Researcher: The target is a HalOD1 output domain-containing protein from Halobacteria: MSETASDAVRTDYHGTRPSEAVVLAVADARDTDPLDLEPLNNVIDPDALDRLFQSAGEESTVGELSFTMEGCEVVVHGDGDIVVTPPVTADEGGGPVAVRED

The starting antibody Fv is: VH: QVQLQESGAEVMKPGASVKISCKATGYTITDDNIEWVKQRPGHGLEWIGEIVPGLDIEYYNEKFKGKATFTADTSSNTAYMQLSSLTSEDSAVYYCARWNDVDDYWGQGTTLTVSS VL: DIELTQSPATLSVTPGDSVSLSCRASQSVGNNLHWYQQKSHESPRLLIKYASTLQSGIPSRFSGSGSGTDFTLSINSVETEDFGMYFCQQTGGVDYTFGGGTKLEIK

Structure prediction before any mutation:
């Protein structure tokens, strides 16, 4: 009957740094100005994030990195995708909800 | 008509800290990045890092982590670089610059002399 | 860090000569290689962006070529205002780096 639509913000980091794309995606997921977020530098080293996913001499990898920022789950994929899932809100639909691990 | 105006020359003692300013006119600093570059005679140009004022992100060259700290004041349209624990190796000309896909703009350079 | 090696260190020429300056990266930077000119007592100025794109306002006697690790800046018919330092810069790595520079001087 009901299908729960994802509220995740999906983007990619082609043409920009992964770290910049993350901040923009988190701001979008929180519907706020990037300058109202906690600084990315307080959450993760932007240089380290970018070094991990930029392809300078790097072989192809299927790795991913996840962390929390502003209560959002941020997943950065080695294939160039970034997925930001905002904090879970109370379910208005009342349908079955998969149990999440803490 | 974009201009970057840096603060004036500085003479400092070892161990001190200094803060160099870079005031932008002709654009709003949250619209683009500010780069910081060091130049010593005979050593060419070294990228210190970059601040993204619109996103509040700072990138530091590994060689300058712990040495340089970037901030920006959007109300004064000014970027800053602080250099800590100064040594004679920090004596150089320091530039701020704005690079984008269309244009490059550079400050006039700030000469820092660290003498014992 | 991605190291950029520029050669030659100094290039002595007569106005009217055509020259090529080399920049070699220690690992691929794709087309993220830029060329700057710096004259005595001046700030750097962008000449070529993304390996081969001529910056607006730069004379057409300047051109850039290459990709990956080997890059060349060419100046056809050097003019007196062209003497000075030339630096390559890469923005393909996390830490941006500059080459050591090539001094273009009058013979």
């Amino acid at each position: 009957m009901s299908e729960t639509a994802s509220d995740a913000v999906r983007t990619d980091y082609h043409g920009t740094r992964p770290s910049e794309a993350v901040v923009l995606a988190v701001a979008d997921a929180r519907d706020t100005d990037p300058l109202d977020l906690e600084p990315l530098n307080n959450v993760i080293d932007p240089d380290a994030l970018d070094r991990l996913f930029q392809s300078a001499g790097e072989e192809s990898t299927v790795g991913e990195l996840s962390f929390t920022m502003e209560g959002c789950e941020v997943v950065v994929h080695g294939d160039g995708d970034i997925v930001v899932t905002p904090p879970v809100t109370a379910d208005e639909g009342g349908g079955p909800v998969a149990v999440r691990e803490d | 008509q974009v201009q970057l105006q840096e603060s004036g020359a500085e003479v400092m003692k070892p161990g001190a800290s200094v803060k160099i300013s870079c005031k932008a006119t002709g654009y709003t600093i949250t619209d683009d990045n500010i780069e910081w570059v060091k130049q010593r005679p005979g050593h060419g140009l070294e990228w210190i890092g970059e601040i993204v004022p619109g996103l509040d992100i700072e990138y530091y060259n590994e060689k300058f982590k712990g040495k340089a700290t970037f901030t920006a004041d959007t109300s004064s349209n000014t970027a800053y670089m602080q250099l800590s624990s100064l040594t004679s190796e920090d004596s150089a000309v320091y530039y701020c610059a704005r690079w984008n896909d269309v244009d490059d703009y550079w400050g006039q350079g700030t000469t820092l002399t660290v003498s014992s | 860090d991605i190291e950029l090696t520029q050669s030659p260190a100094t290039l002595s020429v007569t106005p009217g000569d055509s020259v090529s300056l080399s920049c070699r990266a220690s690992q691929s930077v794709g087309n993220n290689l830029h060329w700057y000119q710096q004259k005595s007592h001046e700030s750097p100025r962008l000449l070529i962006k993304y390996a081969s794109t001529l910056q607006s306002g730069i004379p057409s006697r300047f051109s850039g070529s290459g990709s990956g690790t080997d890059f060349t800046l060419s100046i056809n018919s050097v003019e007196t205002e062209d003497f000075g330092m030339y630096f390559c810069q890469q923005t393909g790595g996390v830490d941006y780096t500059f080459g050591g520079g090539t001094k273009l001087e009058i013979k």

Where does it sit?

Modeller: On a mostly helical surface, where a hydrophobic patch of Val23, Leu24, Pro34 and Leu35 lies among charged residues such as Arg17, Glu20, Asp47 and Arg51. Heavy-chain CDR-H2 makes most of the contact, helped by nearby framework and light-chain CDR-L3. H: and L: mark the antibody chains, each numbered sequentially, and unprefixed residues are the target's. All structures and outcomes here are computed, with no experimental check.

Researcher: Where does H:Leu55Phe land relative to the starting design?

Modeller: Far below it, by prediction. H:Leu55, in CDR-H2, nestles against Glu20, Val23, Leu24 and Pro34. With phenylalanine, the antibody has no reliable placement on the target. The ring is still hydrophobic, so I infer that its shape fits poorly.

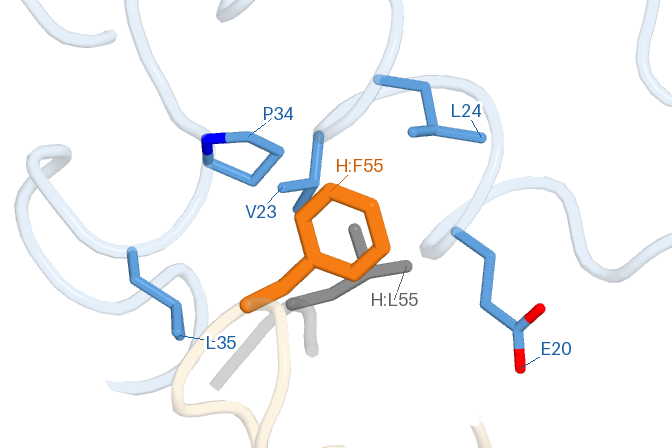
H:Leu55Phe overlaid on the earlier pose near Glu20, Val23, Leu24 and Pro34, with the old side chain gray, the new one orange and target residues blue. Dashes in these pictures mark polar contacts in a single prediction; the discussion ignores those that don't recur across predictions.

Researcher: How would H:Ile57Lys/H:Glu58Asn change the interaction?

Modeller: It is predicted to weaken it greatly. H:Ile57 lies against Glu20, Val23, Leu40 and Pro46, while the H:Glu58 backbone hydrogen-bonds to Asn41. The variant's pose is too uncertain to read. A charge among largely nonpolar neighbours is a plausible cause, but the mutations come together.

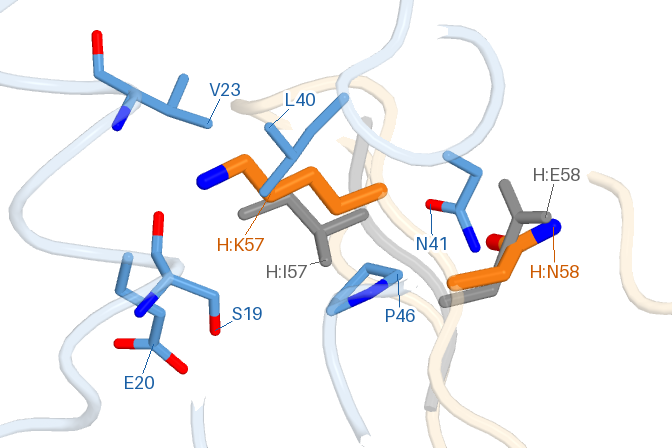
H:Ile57Lys/H:Glu58Asn overlaid on the earlier pose near Val23, Leu40, Asn41 and Pro46.

Researcher: Should I expect H:Glu50Asn/H:Gly54Ser to leave binding intact, or change it?

Modeller: Expect it roughly intact, so the starting design remains the current lead. Asparagine gives up H:Glu50's salt bridge to Arg17, but also removes a negative charge near Glu20, and those effects may cancel. Serine, like glycine, only grazes Pro34 and Leu35. H:Ile57 loses touch with Leu40.

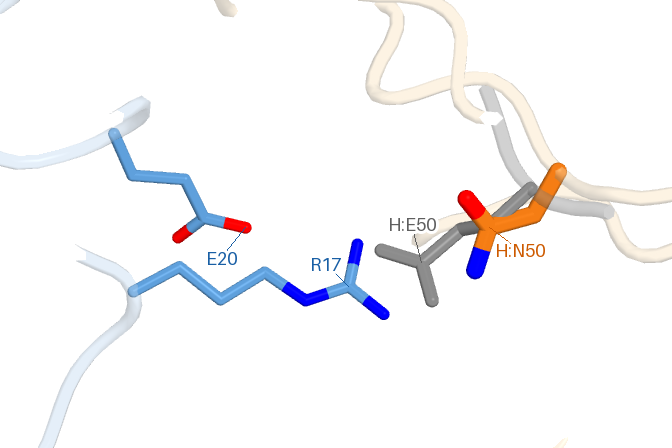
H:Glu50Asn beside Arg17 and Glu20.

Researcher: Where does H:Leu55Ile/L:Gly92Tyr land relative to the current lead?

Modeller: Far below it in the predictions, with no dependable pose. Isoleucine matches leucine's size but branches nearer the backbone, which may spoil the fit around Val23 and Leu24. L:Gly92, in CDR-L3, has no consistent contact to lose, though a bulky tyrosine there could share the blame.

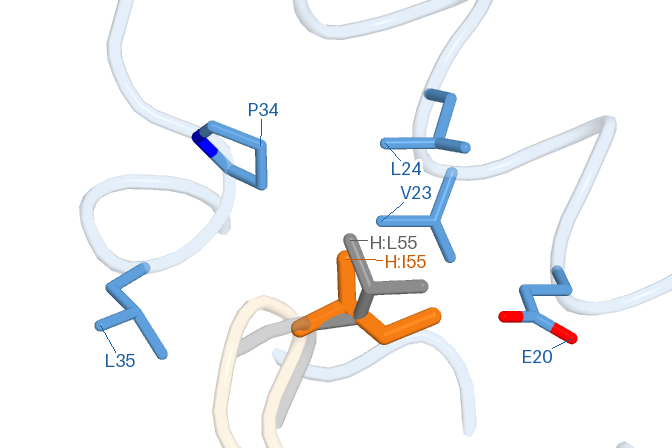
H:Leu55Ile beside Glu20, Val23, Leu24, Pro34 and Leu35.

Researcher: How would H:Pro53Asn/L:Tyr96Phe change the interaction?

Modeller: It likely wouldn't, as modelled, and neither is kept. H:53 merely brushes Leu35 either way. Phenylalanine lacks the hydroxyl of L:Tyr96, and the hydrogen bond to Arg17 disappears, so that bond may matter little. H:Glu50 also no longer sits close to Glu20.

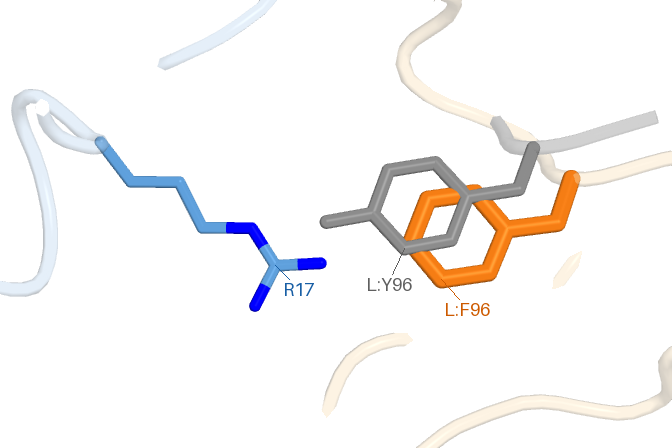
L:Tyr96Phe beside Arg17.

Researcher: Should I expect H:Leu55Val to leave binding intact?

Modeller: No, expect it to be much worse. Again no trustworthy pose emerges. Valine is shorter and probably cannot fill leucine's place among Glu20, Val23, Leu24 and Pro34. With both smaller and larger side chains failing, hydrophobicity alone seems insufficient.

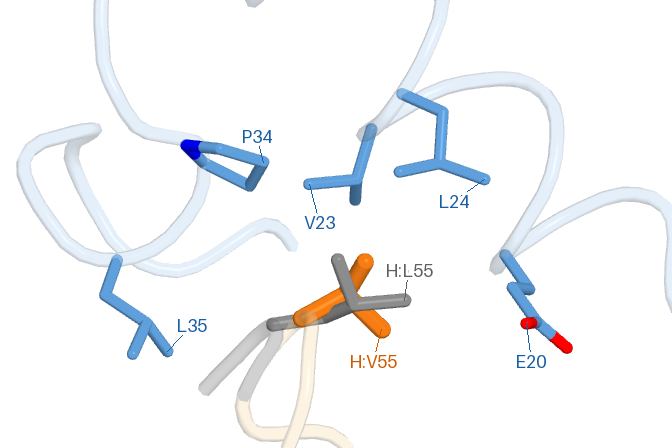
H:Leu55Val beside Glu20, Val23, Leu24, Pro34 and Leu35.

Researcher: Where does H:Pro53Val land?

Modeller: It is predicted above the current lead, and replaces it. Both residues only skim Leu35, so the contacts don't explain the gain. Valine might help CDR-H2 settle, but merely removing proline seems not to be enough, since the asparagine variant shows no gain.

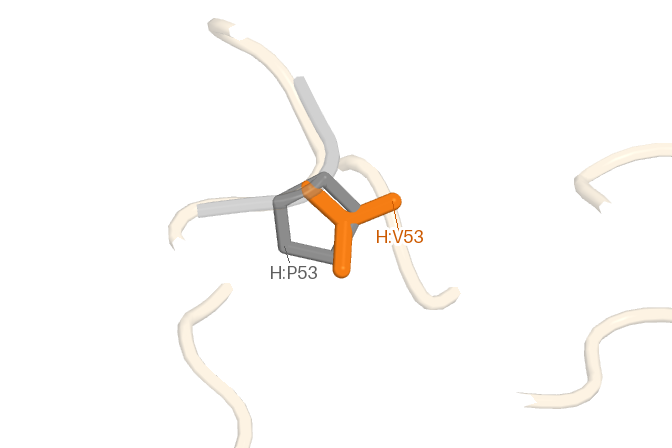
H:Pro53Val, with no target residue close enough to draw.

Researcher: How would H:Thr30Arg/H:Glu58Met change the interaction?

Modeller: It is predicted to strengthen it, and both mutations join the current lead. In CDR-H1, threonine hardly reaches Leu35, whereas the longer arginine rests against it and forms a salt bridge with Asp33. Methionine keeps glutamate's packing and backbone hydrogen bond with Asn41, while shedding a negative charge near an acidic target. H:Ile57 slips off Leu40. Either mutation could account for the gain.

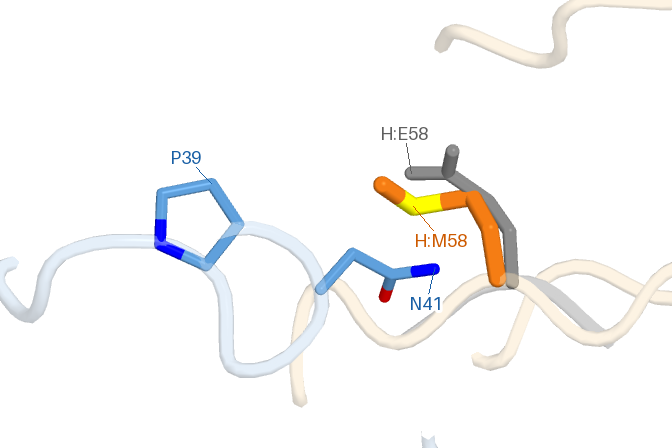
H:Glu58Met beside Pro39 and Asn41.

Researcher: Should I expect H:Ile57Gln to leave binding intact?

Modeller: No, the expected loss is large. Isoleucine packs against Glu20, Val23 and Pro46, but glutamine makes only glancing contact with Val23, Leu40 and Pro46. H:Asp56 also leaves Pro39 and H:Met58 lets go of Asn41, although H:Tyr59 gains Glu20. Together with the lysine variant, this suggests that a nonpolar side chain here anchors the surrounding loop.

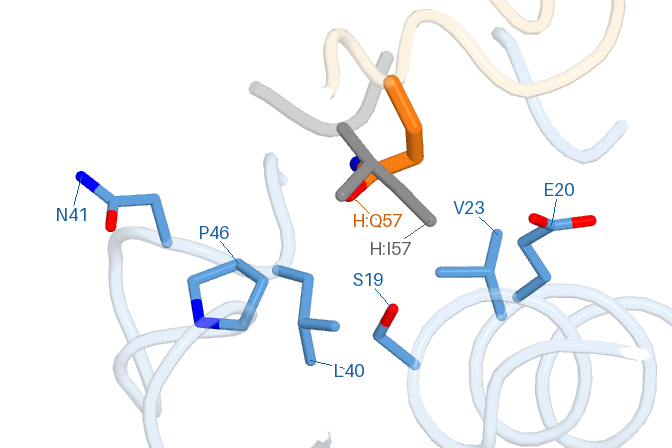
H:Ile57Gln among Glu20, Val23, Leu40, Asn41 and Pro46.

Researcher: Where does L:Tyr96Leu land?

Modeller: On par in the predictions, so the current lead stays. The hydrogen bond to Arg17 goes, and leucine finds no lasting contact. Neither the hydroxyl nor the ring appears necessary.

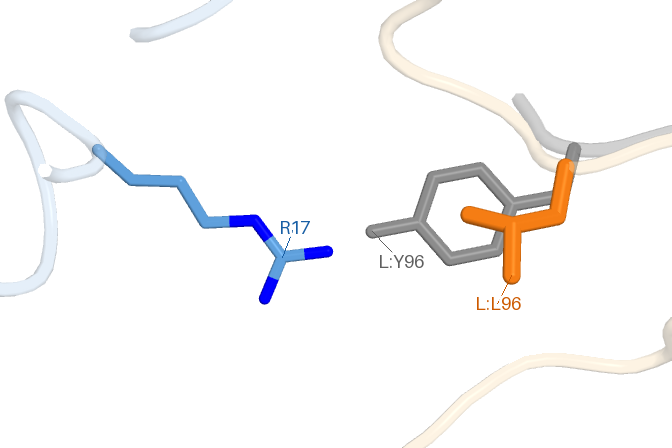
L:Tyr96Leu beside Arg17.

Researcher: How would H:Arg30Thr/H:Met58Pro change the interaction?

Modeller: It is predicted to weaken it. Returning to threonine loses the Asp33 salt bridge and most of the contact with Leu35. Proline still lies against Asn41, but the backbone hydrogen bond is gone, consistent with its lack of an amide hydrogen and its restricted geometry. H:Asp56 also loses Pro39. The cost can't be divided between the mutations.

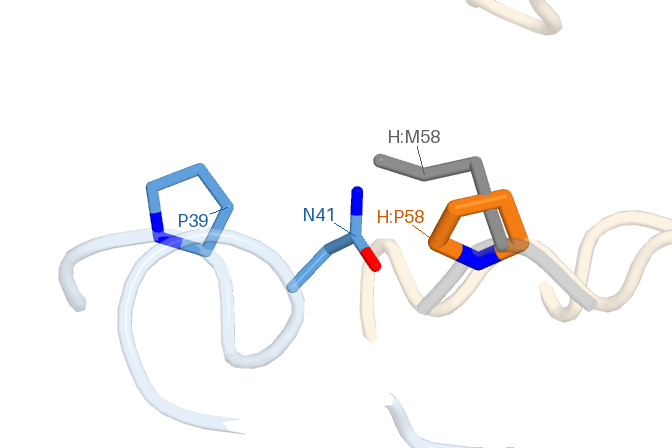
H:Met58Pro beside Pro39 and Asn41.

Researcher: Should I expect H:Glu50Thr/H:Gly54Leu to leave binding intact?

Modeller: No, expect a change for the worse. Threonine loses the Arg17 salt bridge, and leucine, despite its bulk, gains no real grip on Pro34 or Leu35. The earlier asparagine and serine pair loses that bridge without evident cost, so the bridge alone is a doubtful explanation. Leucine may strain the loop, but that isn't isolated.

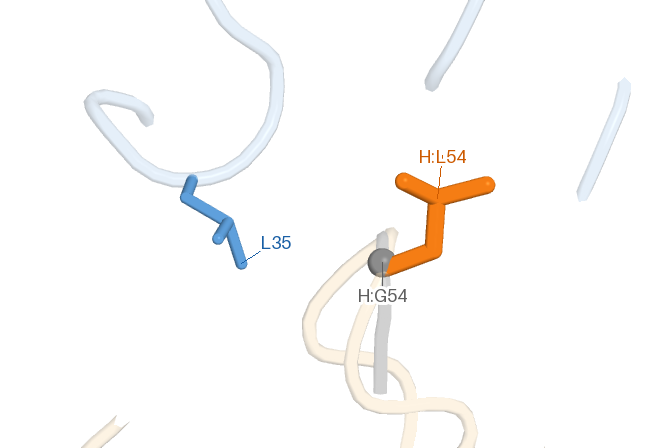
H:Gly54Leu beside Leu35.

Researcher: Where does L:Ser28Thr land?

Modeller: About level with the current lead, by prediction, and it isn't adopted. This CDR-L1 serine just grazes Ala56, and threonine has no regular contact, as fits a conservative change at the rim.

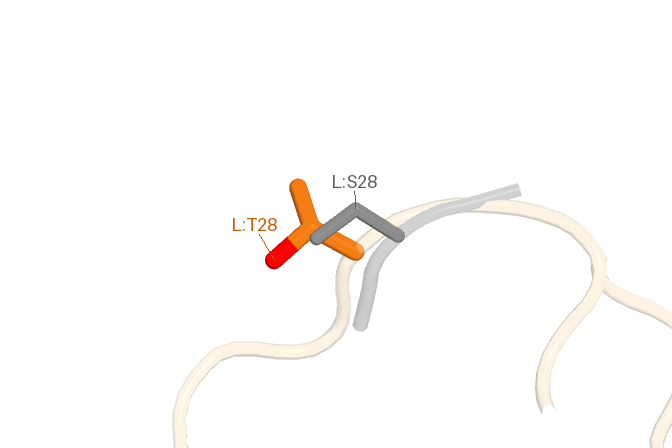
L:Ser28Thr, with no target residue close enough to draw.

Researcher: How would H:Leu55Trp/L:Gly92Asn change the interaction?

Modeller: It is predicted to weaken it sharply. Tryptophan keeps leucine's partners, but H:Ile57 loses Glu20 and Val23, and H:Arg30 loses its Asp33 salt bridge. Asparagine drops glycine's faint contact with Ser55 and Ala56. New contacts don't compensate: H:Tyr60 and H:Glu62 with Arg51, and L:Val94 with Gln54. The large ring probably shifts the antibody, though the light-chain mutation may contribute.

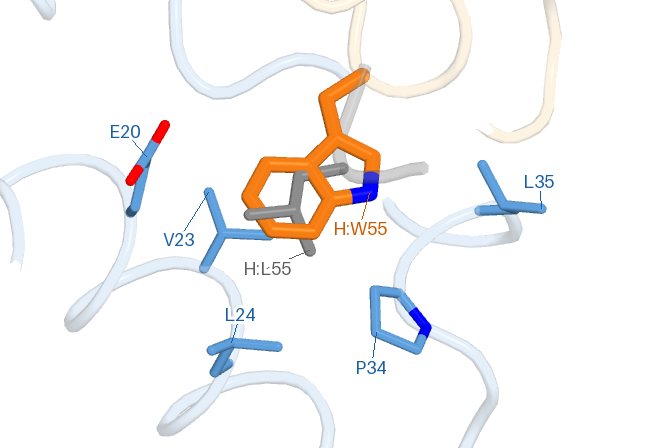
H:Leu55Trp beside Glu20, Val23, Leu24, Pro34 and Leu35.

Researcher: Should I expect H:Asp56Met/L:Asp95His to leave binding intact?

Modeller: Expect a change for the better, and both enter the current lead. Methionine keeps aspartate's contact with Pro39 and adds Leu35, suiting those nonpolar residues. L:Asp95 forms a salt bridge with Arg51 but sits near the like-charged Asp47. Histidine hydrogen-bonds to both and packs against Asp47, presumably easing that repulsion. L:Tyr96 loses its bond to Arg17. Neither mutation can take sole credit.

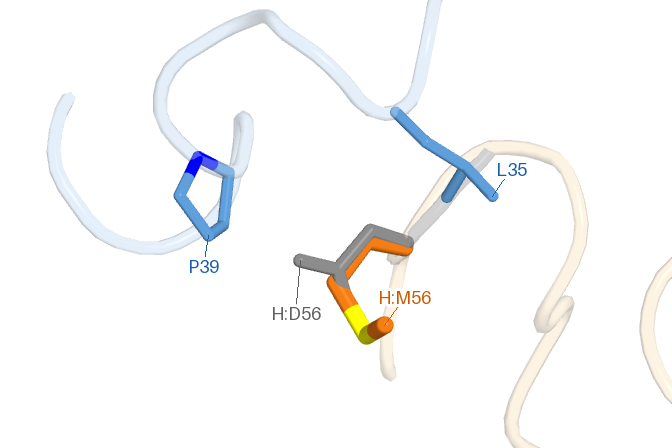
H:Asp56Met beside Leu35 and Pro39.

Researcher: Where does H:Trp99Gln land?

Modeller: On par, as computed, so tryptophan stays. Neither residue at this CDR-H3 position holds a contact with the target, which probably explains the tolerance. H:Glu50 moves away from Glu20, with no evident benefit.

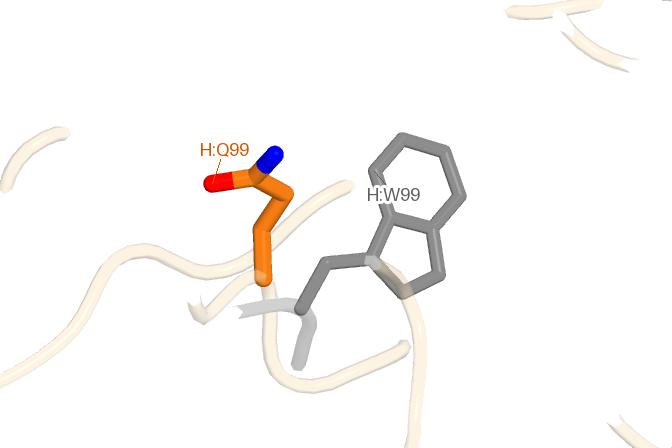
H:Trp99Gln, with no target residue close enough to draw.

Researcher: Which design is best overall?

Modeller: The one carrying H:Thr30Arg/H:Pro53Val/H:Asp56Met/H:Glu58Met/L:Asp95His. It is predicted to be far better than the start, with a confidently modelled interface.

Its sequence is: VH: QVQLQESGAEVMKPGASVKISCKATGYTIRDDNIEWVKQRPGHGLEWIGEIVVGLMIMYYNEKFKGKATFTADTSSNTAYMQLSSLTSEDSAVYYCARWNDVDDYWGQGTTLTVSS VL: DIELTQSPATLSVTPGDSVSLSCRASQSVGNNLHWYQQKSHESPRLLIKYASTLQSGIPSRFSGSGSGTDFTLSINSVETEDFGMYFCQQTGGVHYTFGGGTKLEIK

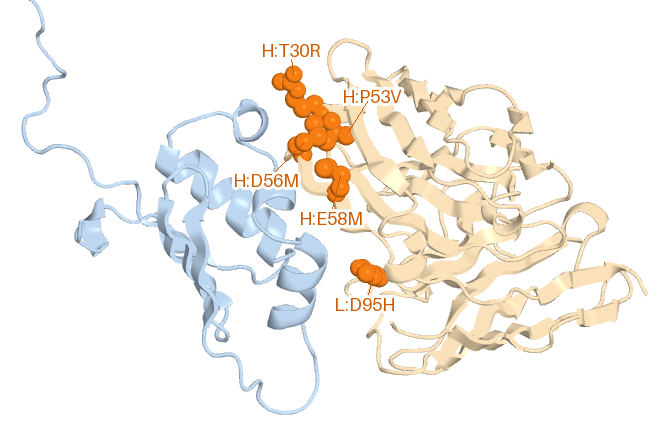
The final complex, with the target pale blue, the binder pale orange and side chains that differ from the start as orange spheres.

Researcher: What does this target want from a binder?

Modeller: The predictions favor a closely fitted hydrophobic CDR-H2, with leucine at H:55 against Val23, Leu24 and Pro34, and isoleucine at H:57 against Val23 and Pro46. Valine at H:53 helps for reasons the contacts don't reveal.

Around that core, they favor long nonpolar side chains at H:56 and H:58, with the H:58 backbone bonded to Asn41, and histidine at L:95 between Asp47 and Arg51. Arginine at H:30 covers Leu35, though its Asp33 salt bridge is absent from the final model. Each of these arrives in a pair, so individual benefits are uncertain.

H:Tyr59 hydrogen-bonds to Ser19, the H:Tyr60 backbone bonds to Asp47, H:Lys65 pairs with Asp45 and Asp47, and L:Val94 rests on Asp50. These contacts persist, but none is tested by mutation. H:Glu50 keeps its Arg17 salt bridge, of unclear value, while L:28, L:96 and H:99 tolerate the replacements tried.

Above all, the predictions argue against reshaping H:55 or placing polar side chains at H:57. More tentatively, avoid proline at H:58, bulk at H:54 and a negative charge beside Asp47.